How does a small protein grip a surface that is oily in one place and charged in the next? This site offers exposed hydrophobic side chains, backbone groups available for hydrogen bonding, and a cluster of glutamates with basic residues nearby. It belongs to an 8-oxo-dGTP diphosphatase from Cytophagales, and our binder is a 63-residue minibinder.

Target sequence: MIETLFPVKLVVRVPCAVIEHNGKVLAAQRSKALSFPLKWEFPGGKQEENETDEETLFREIREELDVEIEILHKLPVTPKDQGWREIILVPFVCNLKTYKITLTEHEQILWLEPDTLSDLDWTEADLGVIQNYYAYREAQK

Starting binder: NEEESGEDAADPKIRRLRNMYRQMQQRVIRTLAAAGITSPAEIRAALERLQRWFTKNILPSKF

Every structure and effect on binding here is a computed prediction, plausible but not measured. Each trial alters the binder and is compared with the working design, the best so far.

## Trial 1

Q: Are serine in place of Lys13, asparagine in place of Arg18 and tyrosine in place of Leu59 likely to harm binding?

A: Yes, they are predicted to be harmful. Tyr59 adds a hydrogen bond to target Arg85, but the shorter Ser13 and Asn18 lose the target's Leu34 and Phe6, respectively. The lost packing may outweigh the gain, and we keep the starting design.

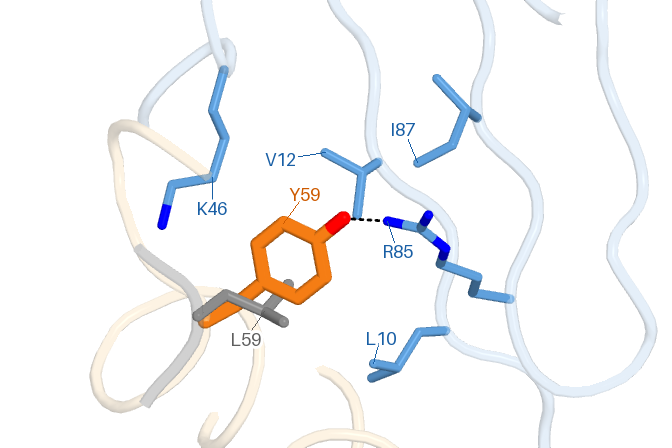
Tyrosine (orange, new) in place of Leu59 (gray, old), with target Leu10, Val12, Lys46 and Arg85 (blue). Only one of the repeated predictions is pictured each time, with dashes for its possible hydrogen bonds; the discussion ignores those that don't recur across predictions.

## Trial 2

Q: Is binding lower or higher with lysine in place of Arg18, arginine in place of Glu48 and leucine in place of Lys62?

A: Lower, the prediction says. Lys18 keeps its packing partners, while Arg48 only grazes target Val8. In the binder's tail, uncharged Leu62 cannot form lysine's salt bridges to target Glu41, Glu64 and Glu105, and neighbouring backbone hydrogen bonds to target Lys46 also disappear.

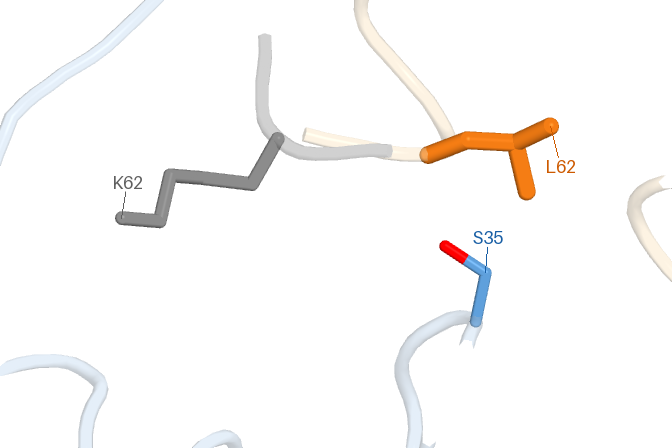
Leucine in place of Lys62 near target Ser35, with the old binder overlaid on the new pose.

## Trial 3

Q: What do you predict for complex formation with glutamate in place of Asp8, leucine in place of Gln25 and tyrosine in place of Phe54?

A: It is predicted to be strongly disfavoured, with no reliable placement of the binder. Originally, Asp8 pairs with target Arg85, Gln25 hydrogen-bonds to the backbone of target Val8, and Phe54 rests against target Leu10. Leucine's side chain cannot hydrogen-bond, but we cannot single it out.

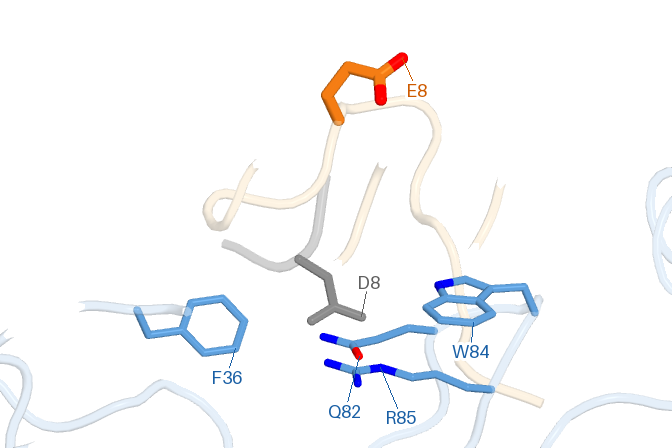
Glutamate in place of Asp8, overlaid on the earlier pose, with target Gln82, Trp84 and Arg85.

## Trial 4

Q: Is binding preserved with aspartate in place of Tyr21, arginine in place of Lys62 and methionine in place of Phe63?

A: No, predicted binding is greatly reduced. Tyr21, on the first helix, lies against target Phe6, Lys9, Leu10 and Trp84 and hydrogen-bonds to the target's Val8 backbone. Aspartate keeps only Trp84, and its charge probably suits this oily patch poorly. Arg62 also loses target Glu105, and Met63 loses target Val12 and Arg85.

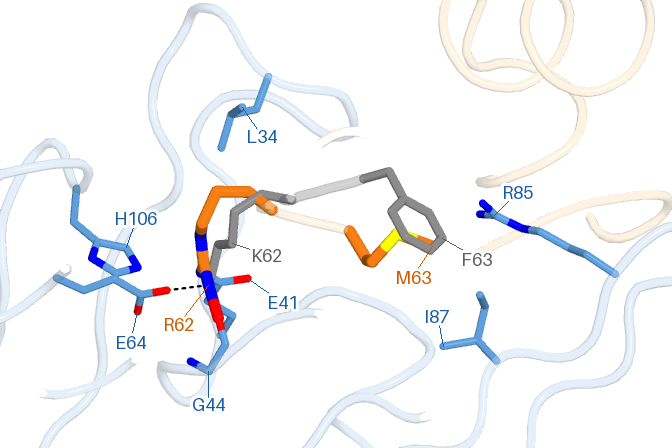
Arginine in place of Lys62 and methionine in place of Phe63, with target Glu41, Glu64, Ile87 and His106.

## Trial 5

Q: How would you characterise the effect of arginine in place of Ser61 and alanine in place of Phe63?

A: Favourable: predicted binding improves. Arg61 keeps serine's backbone hydrogen bond to target Lys46 and adds salt bridges to target Glu60, Glu64 and Glu105. Ala63 gives up phenylalanine's packing, but its backbone bonds to target Arg85. A positive charge among glutamates is a plausible explanation, although neither substitution is tested alone. Both enter the working design.

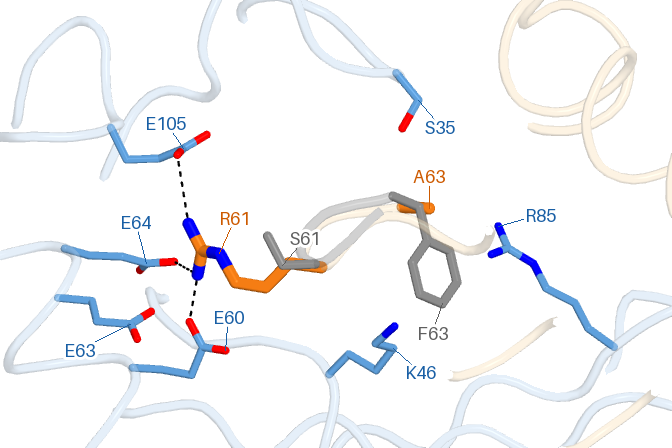
Arginine in place of Ser61 and alanine in place of Phe63, with target Glu60, Glu64, Arg85 and Glu105.

## Trial 6

Q: Do tyrosine in place of Gly6, leucine in place of Arg18 and asparagine in place of Lys62 improve or worsen binding?

A: They are predicted to worsen it sharply, leaving the binder's position uncertain. In the working design, Gly6 skims target Glu124, Arg18 lies against target Phe6 and Trp84, and Lys62 pairs with target Glu41 and Glu64. Losing that last charge is one possible cause.

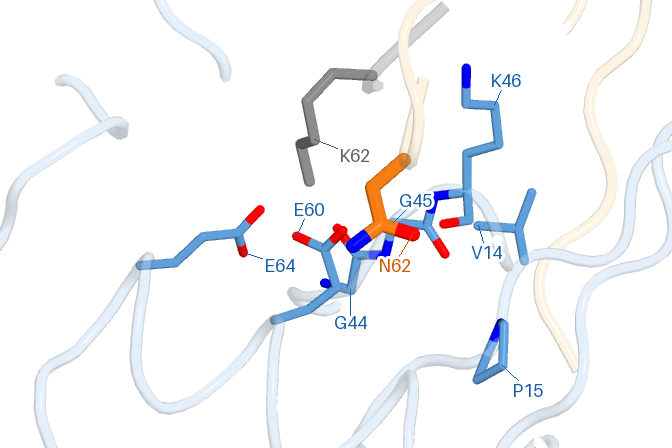
Asparagine in place of Lys62, overlaid on the earlier pose, with target Gly44, Glu60 and Glu64.

## Trial 7

Q: Are methionine in place of Tyr21, isoleucine in place of Gln51 and glutamine in place of Lys62 likely to be harmful?

A: Yes, very harmful by prediction, and no dependable binding arrangement emerges. Methionine lacks Tyr21's ring and hydroxyl, isoleucine brings a branched shape where Gln51 meets target Val8 and Leu10, and glutamine lacks Lys62's charge. Any of these could matter.

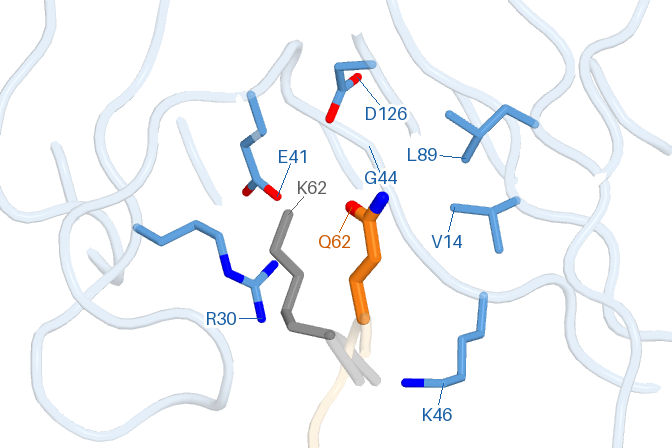
Glutamine in place of Lys62, with target Arg30, Glu41, Gly44 and Lys46.

## Trial 8

Q: Is binding lower or higher with lysine in place of Glu7 and tyrosine in place of Arg18?

A: It is predicted to be lower. Glu7, in the binder's opening loop, forms a salt bridge with target Lys39 and nestles against target Phe36, Thr123 and Glu124. Lysine loses all this and puts like charges together. Since Tyr18 retains arginine's partners, the charge reversal is the likelier culprit.

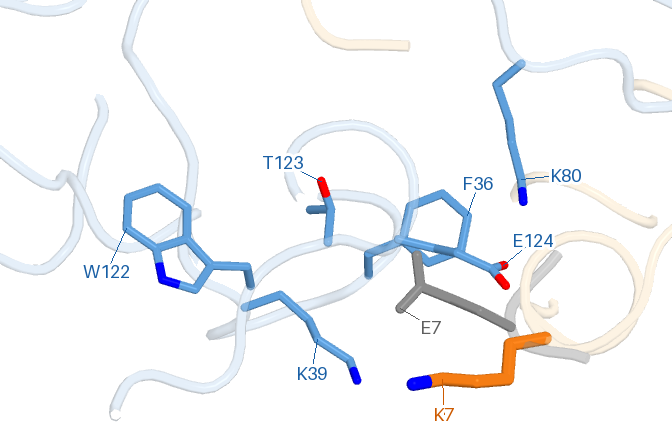
Lysine in place of Glu7, with target Phe36, Lys39, Thr123 and Glu124.

## Trial 9

Q: How will complex formation respond to tyrosine in place of Asp11 and tyrosine in place of Lys62?

A: It is predicted to be heavily disfavoured. Tyr11 keeps aspartate's contacts with target Ser35 and Phe36, but Tyr62 abandons the glutamates and merely brushes target Lys46. The binder shifts, and its Glu7 parts from target Lys39. Losing an anchor in the tail may unsettle distant contacts.

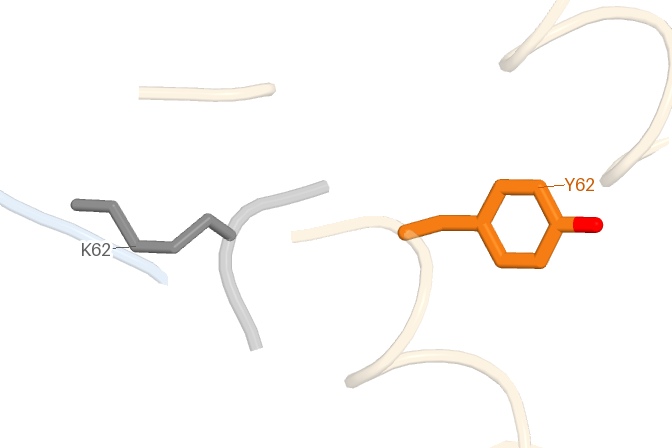
Tyrosine in place of Lys62, with the old binder overlaid on the new pose and no target residue near enough to draw.

## Trial 10

Q: Is binding preserved with proline in place of Glu4, tyrosine in place of Arg18 and arginine in place of Gln23?

A: Yes, it is predicted to be essentially preserved. Pro4 gains packing against target Trp84, and binder Ser5 bonds to target Gln82. However, binder Tyr18, Tyr21 and Arg22 all lose target Phe6. Position 23 has no lasting contact either way. Gains and losses may cancel, and the working design stays.

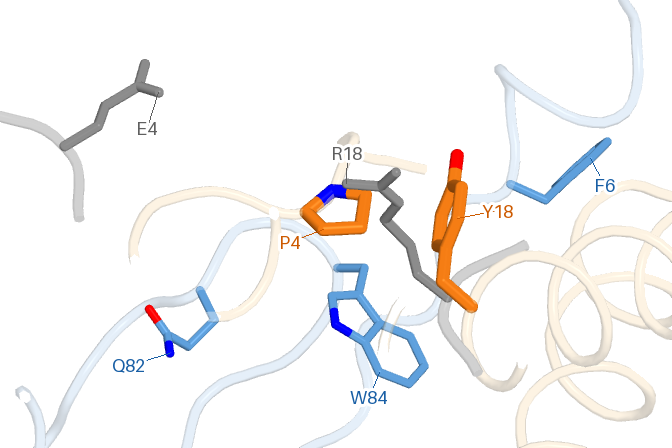
Tyrosine in place of Arg18 and proline in place of Glu4, with target Phe6, Gln82 and Trp84.

## Trial 11

Q: What is the effect of asparagine in place of Asp11, leucine in place of Gln51 and lysine in place of Arg61?

A: Very unfavourable: predicted binding suffers badly. Asn11 loses aspartate's hydrogen bond to the backbone of target Phe36, perhaps because a neutral amide is a weaker acceptor. Leu51 loses target Val8, while Lys61 keeps the salt bridges and adds target Glu63.

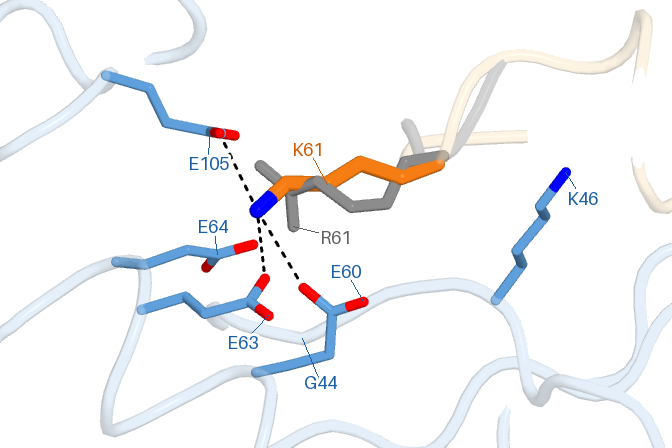
Lysine in place of Arg61, with target Glu60, Glu63, Glu64 and Glu105.

## Trial 12

Q: Do glutamine in place of Glu7 and arginine in place of Lys62 improve or worsen binding?

A: They worsen predicted binding. Gln7 keeps its packing but forfeits the salt bridge to target Lys39. Arg62 still pairs with target Glu41 and Glu64 and adds a hydrogen bond to target His106, though it no longer packs against Glu64. Charge at position 7 and fit at position 62 may both count.

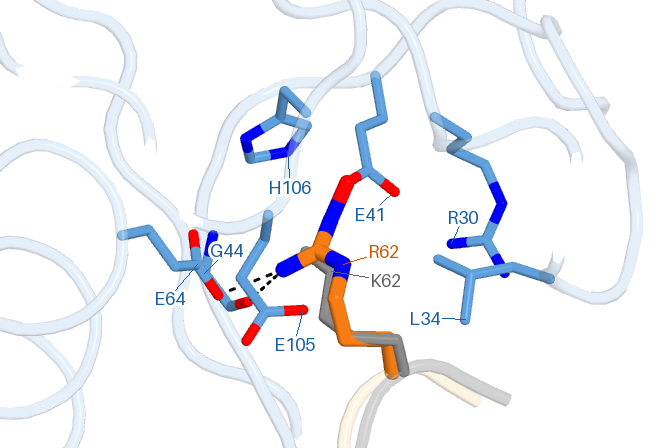
Arginine in place of Lys62, with target Arg30, Glu41, Glu64 and His106.

## Trial 13

Q: Are tyrosine in place of Arg18 and tyrosine in place of Ile29 likely to harm binding?

A: Yes, harm is predicted. Tyr18 sits against target Phe6 and Trp84 as arginine does, and position 29 trades target Ile2 for Pro7. These contacts do not explain the decline.

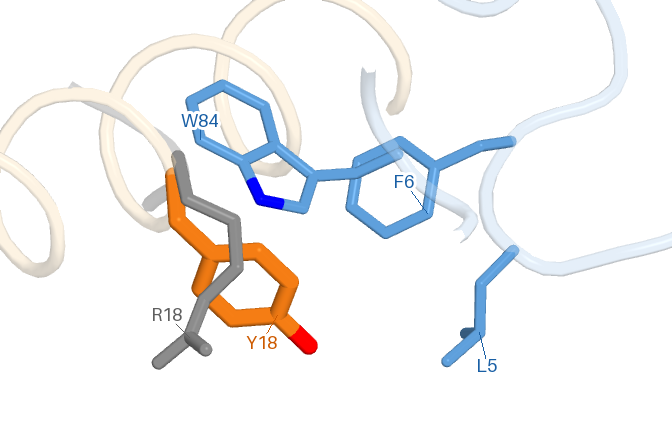
Tyrosine in place of Arg18, with target Leu5, Phe6 and Trp84.

## Trial 14

Q: Is binding lower or higher with isoleucine in place of Leu17 and phenylalanine in place of Gln25?

A: Much lower, by prediction. Ile17 still touches target Trp84. Phe25 cannot make glutamine's hydrogen bond to the target's Val8 backbone and lies against target Glu3 instead, while binder Arg18 and Tyr21 lose target Phe6. Together with trial 3, this suggests that Gln25's amide helps seat the helix.

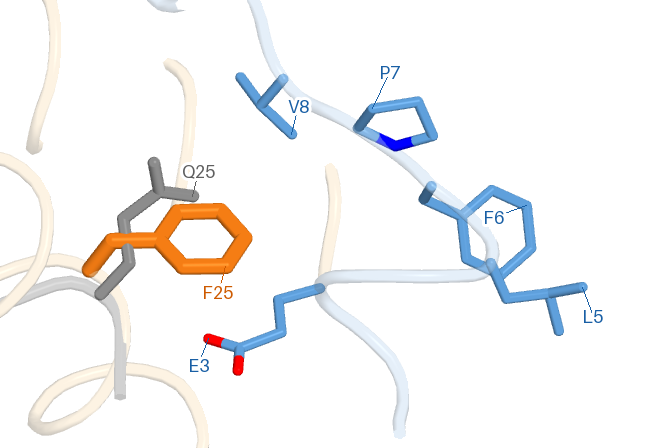
Phenylalanine in place of Gln25, with target Glu3, Phe6 and Val8.

## Trial 15

Q: What happens to complex formation with phenylalanine in place of Arg18 and lysine in place of Arg61?

A: It is predicted to be disfavoured. Phe18 retains target Phe6 and Trp84, and Lys61 holds arginine's glutamate partners while adding target Glu63. The contacts offer no clear reason, so keeping the same neighbours does not guarantee the same predicted binding.

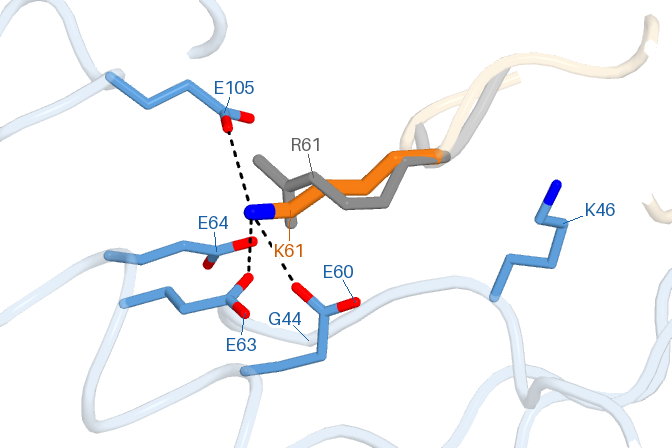
Lysine in place of Arg61, with target Lys46, Glu60, Glu63, Glu64 and Glu105.

## Trial 16

Q: Is binding preserved with tyrosine in place of Arg18, leucine in place of Lys62 and valine in place of Ala63?

A: No, predicted binding is reduced. Tyr18 keeps its partners, and Val63 trades the backbone bond to target Arg85 for packing against target Val14 and Ile87. Leu62 loses the salt bridges and the bond to target Gly44. Hydrophobic contact seems a poor replacement for these polar interactions.

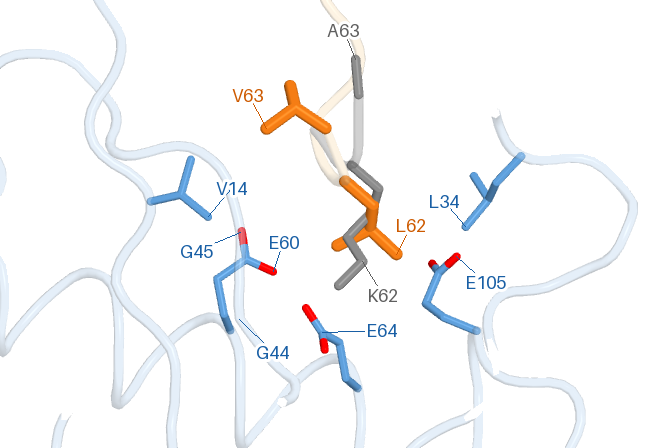
Leucine in place of Lys62 and valine in place of Ala63, with target Val14, Leu34, Glu64 and Glu105.

## Trial 17

Q: How would you characterise the effect of valine in place of Leu47 and aspartate in place of Ala63?

A: Strongly unfavourable, according to the prediction. Asp63 gains a salt bridge to target Arg30 and a hydrogen bond to target Ser35. But the shorter Val47, on the second helix, loses target Pro7, and binder Arg18 and Tyr21 lose target Phe6. Weaker packing may be responsible, or the cost of bringing another acid near the glutamates.

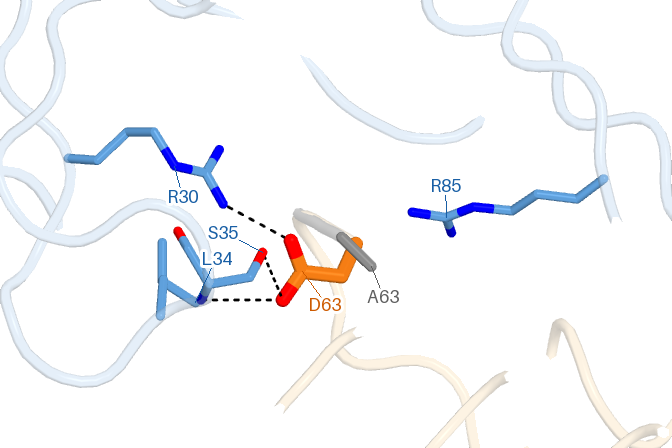
Aspartate in place of Ala63, with target Arg30, Ser35 and Arg85.

## Trial 18

Q: Do asparagine in place of Glu2, lysine in place of Ser5 and isoleucine in place of Thr55 improve or worsen binding?

A: They improve predicted binding. Positions 2 and 5 previously make no lasting contact. Now Asn2 hydrogen-bonds to target Thr4 and touches Phe6, while Lys5 bonds backbone to backbone with target Gln82. Ile55 keeps threonine's backbone bond to target Lys46 and adds packing against target Leu10 and Val12, which plausibly suit its nonpolar side chain. The credit cannot be divided, and all are carried forward.

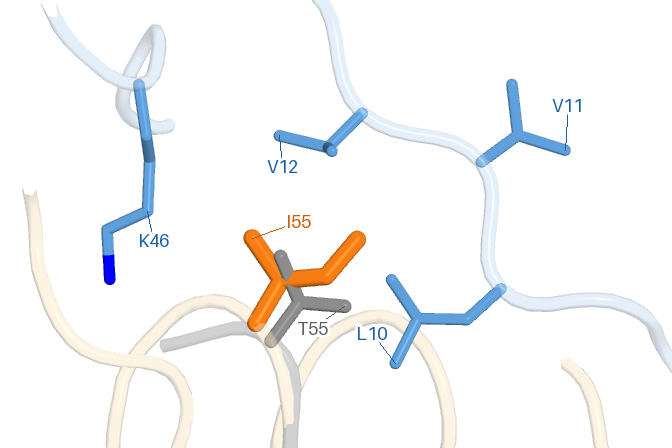
Isoleucine in place of Thr55, with target Leu10, Val11, Val12 and Lys46.

## What this target wants

The best design combines the substitutions of trials 5 and 18. It is predicted to bind better than the start, with a confidently modelled interface.

Final binder: NNEEKGEDAADPKIRRLRNMYRQMQQRVIRTLAAAGITSPAEIRAALERLQRWFIKNILPRKA

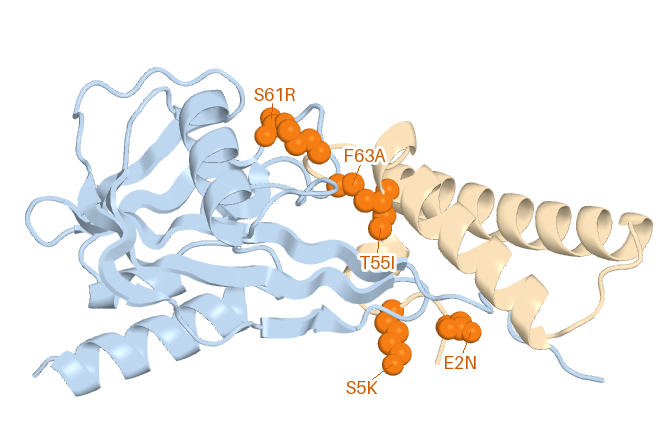
The final complex, with the target pale blue, the binder pale orange and side chains that differ from the start as orange spheres.

Since substitutions always come in groups, the lessons for single positions are inferences. In the binder's tail, the predictions favour Arg61 and Lys62 facing the target's glutamates, followed by a small Ala63. Every variant that replaces either basic residue fares worse, even when the charge is kept.

Along the target's hydrophobic stretch from Phe6 to Val12, they favour binder Tyr21, Leu47 and Ile55 for packing, with Gln25 and Gln51 hydrogen-bonding to the target's backbone. No variant improves on binder Arg18 against target Phe6 and Trp84. In the opening loop, they favour acidic Glu7, Asp8 and Asp11, facing target Lys39, Arg85 and the Phe36 backbone, respectively, with Asn2 and Lys5 extending the contact.

The predictions argue against neutralising or reversing these charges, putting an acid at binder position 21, and trading the glutamines' hydrogen bonds for hydrophobic bulk.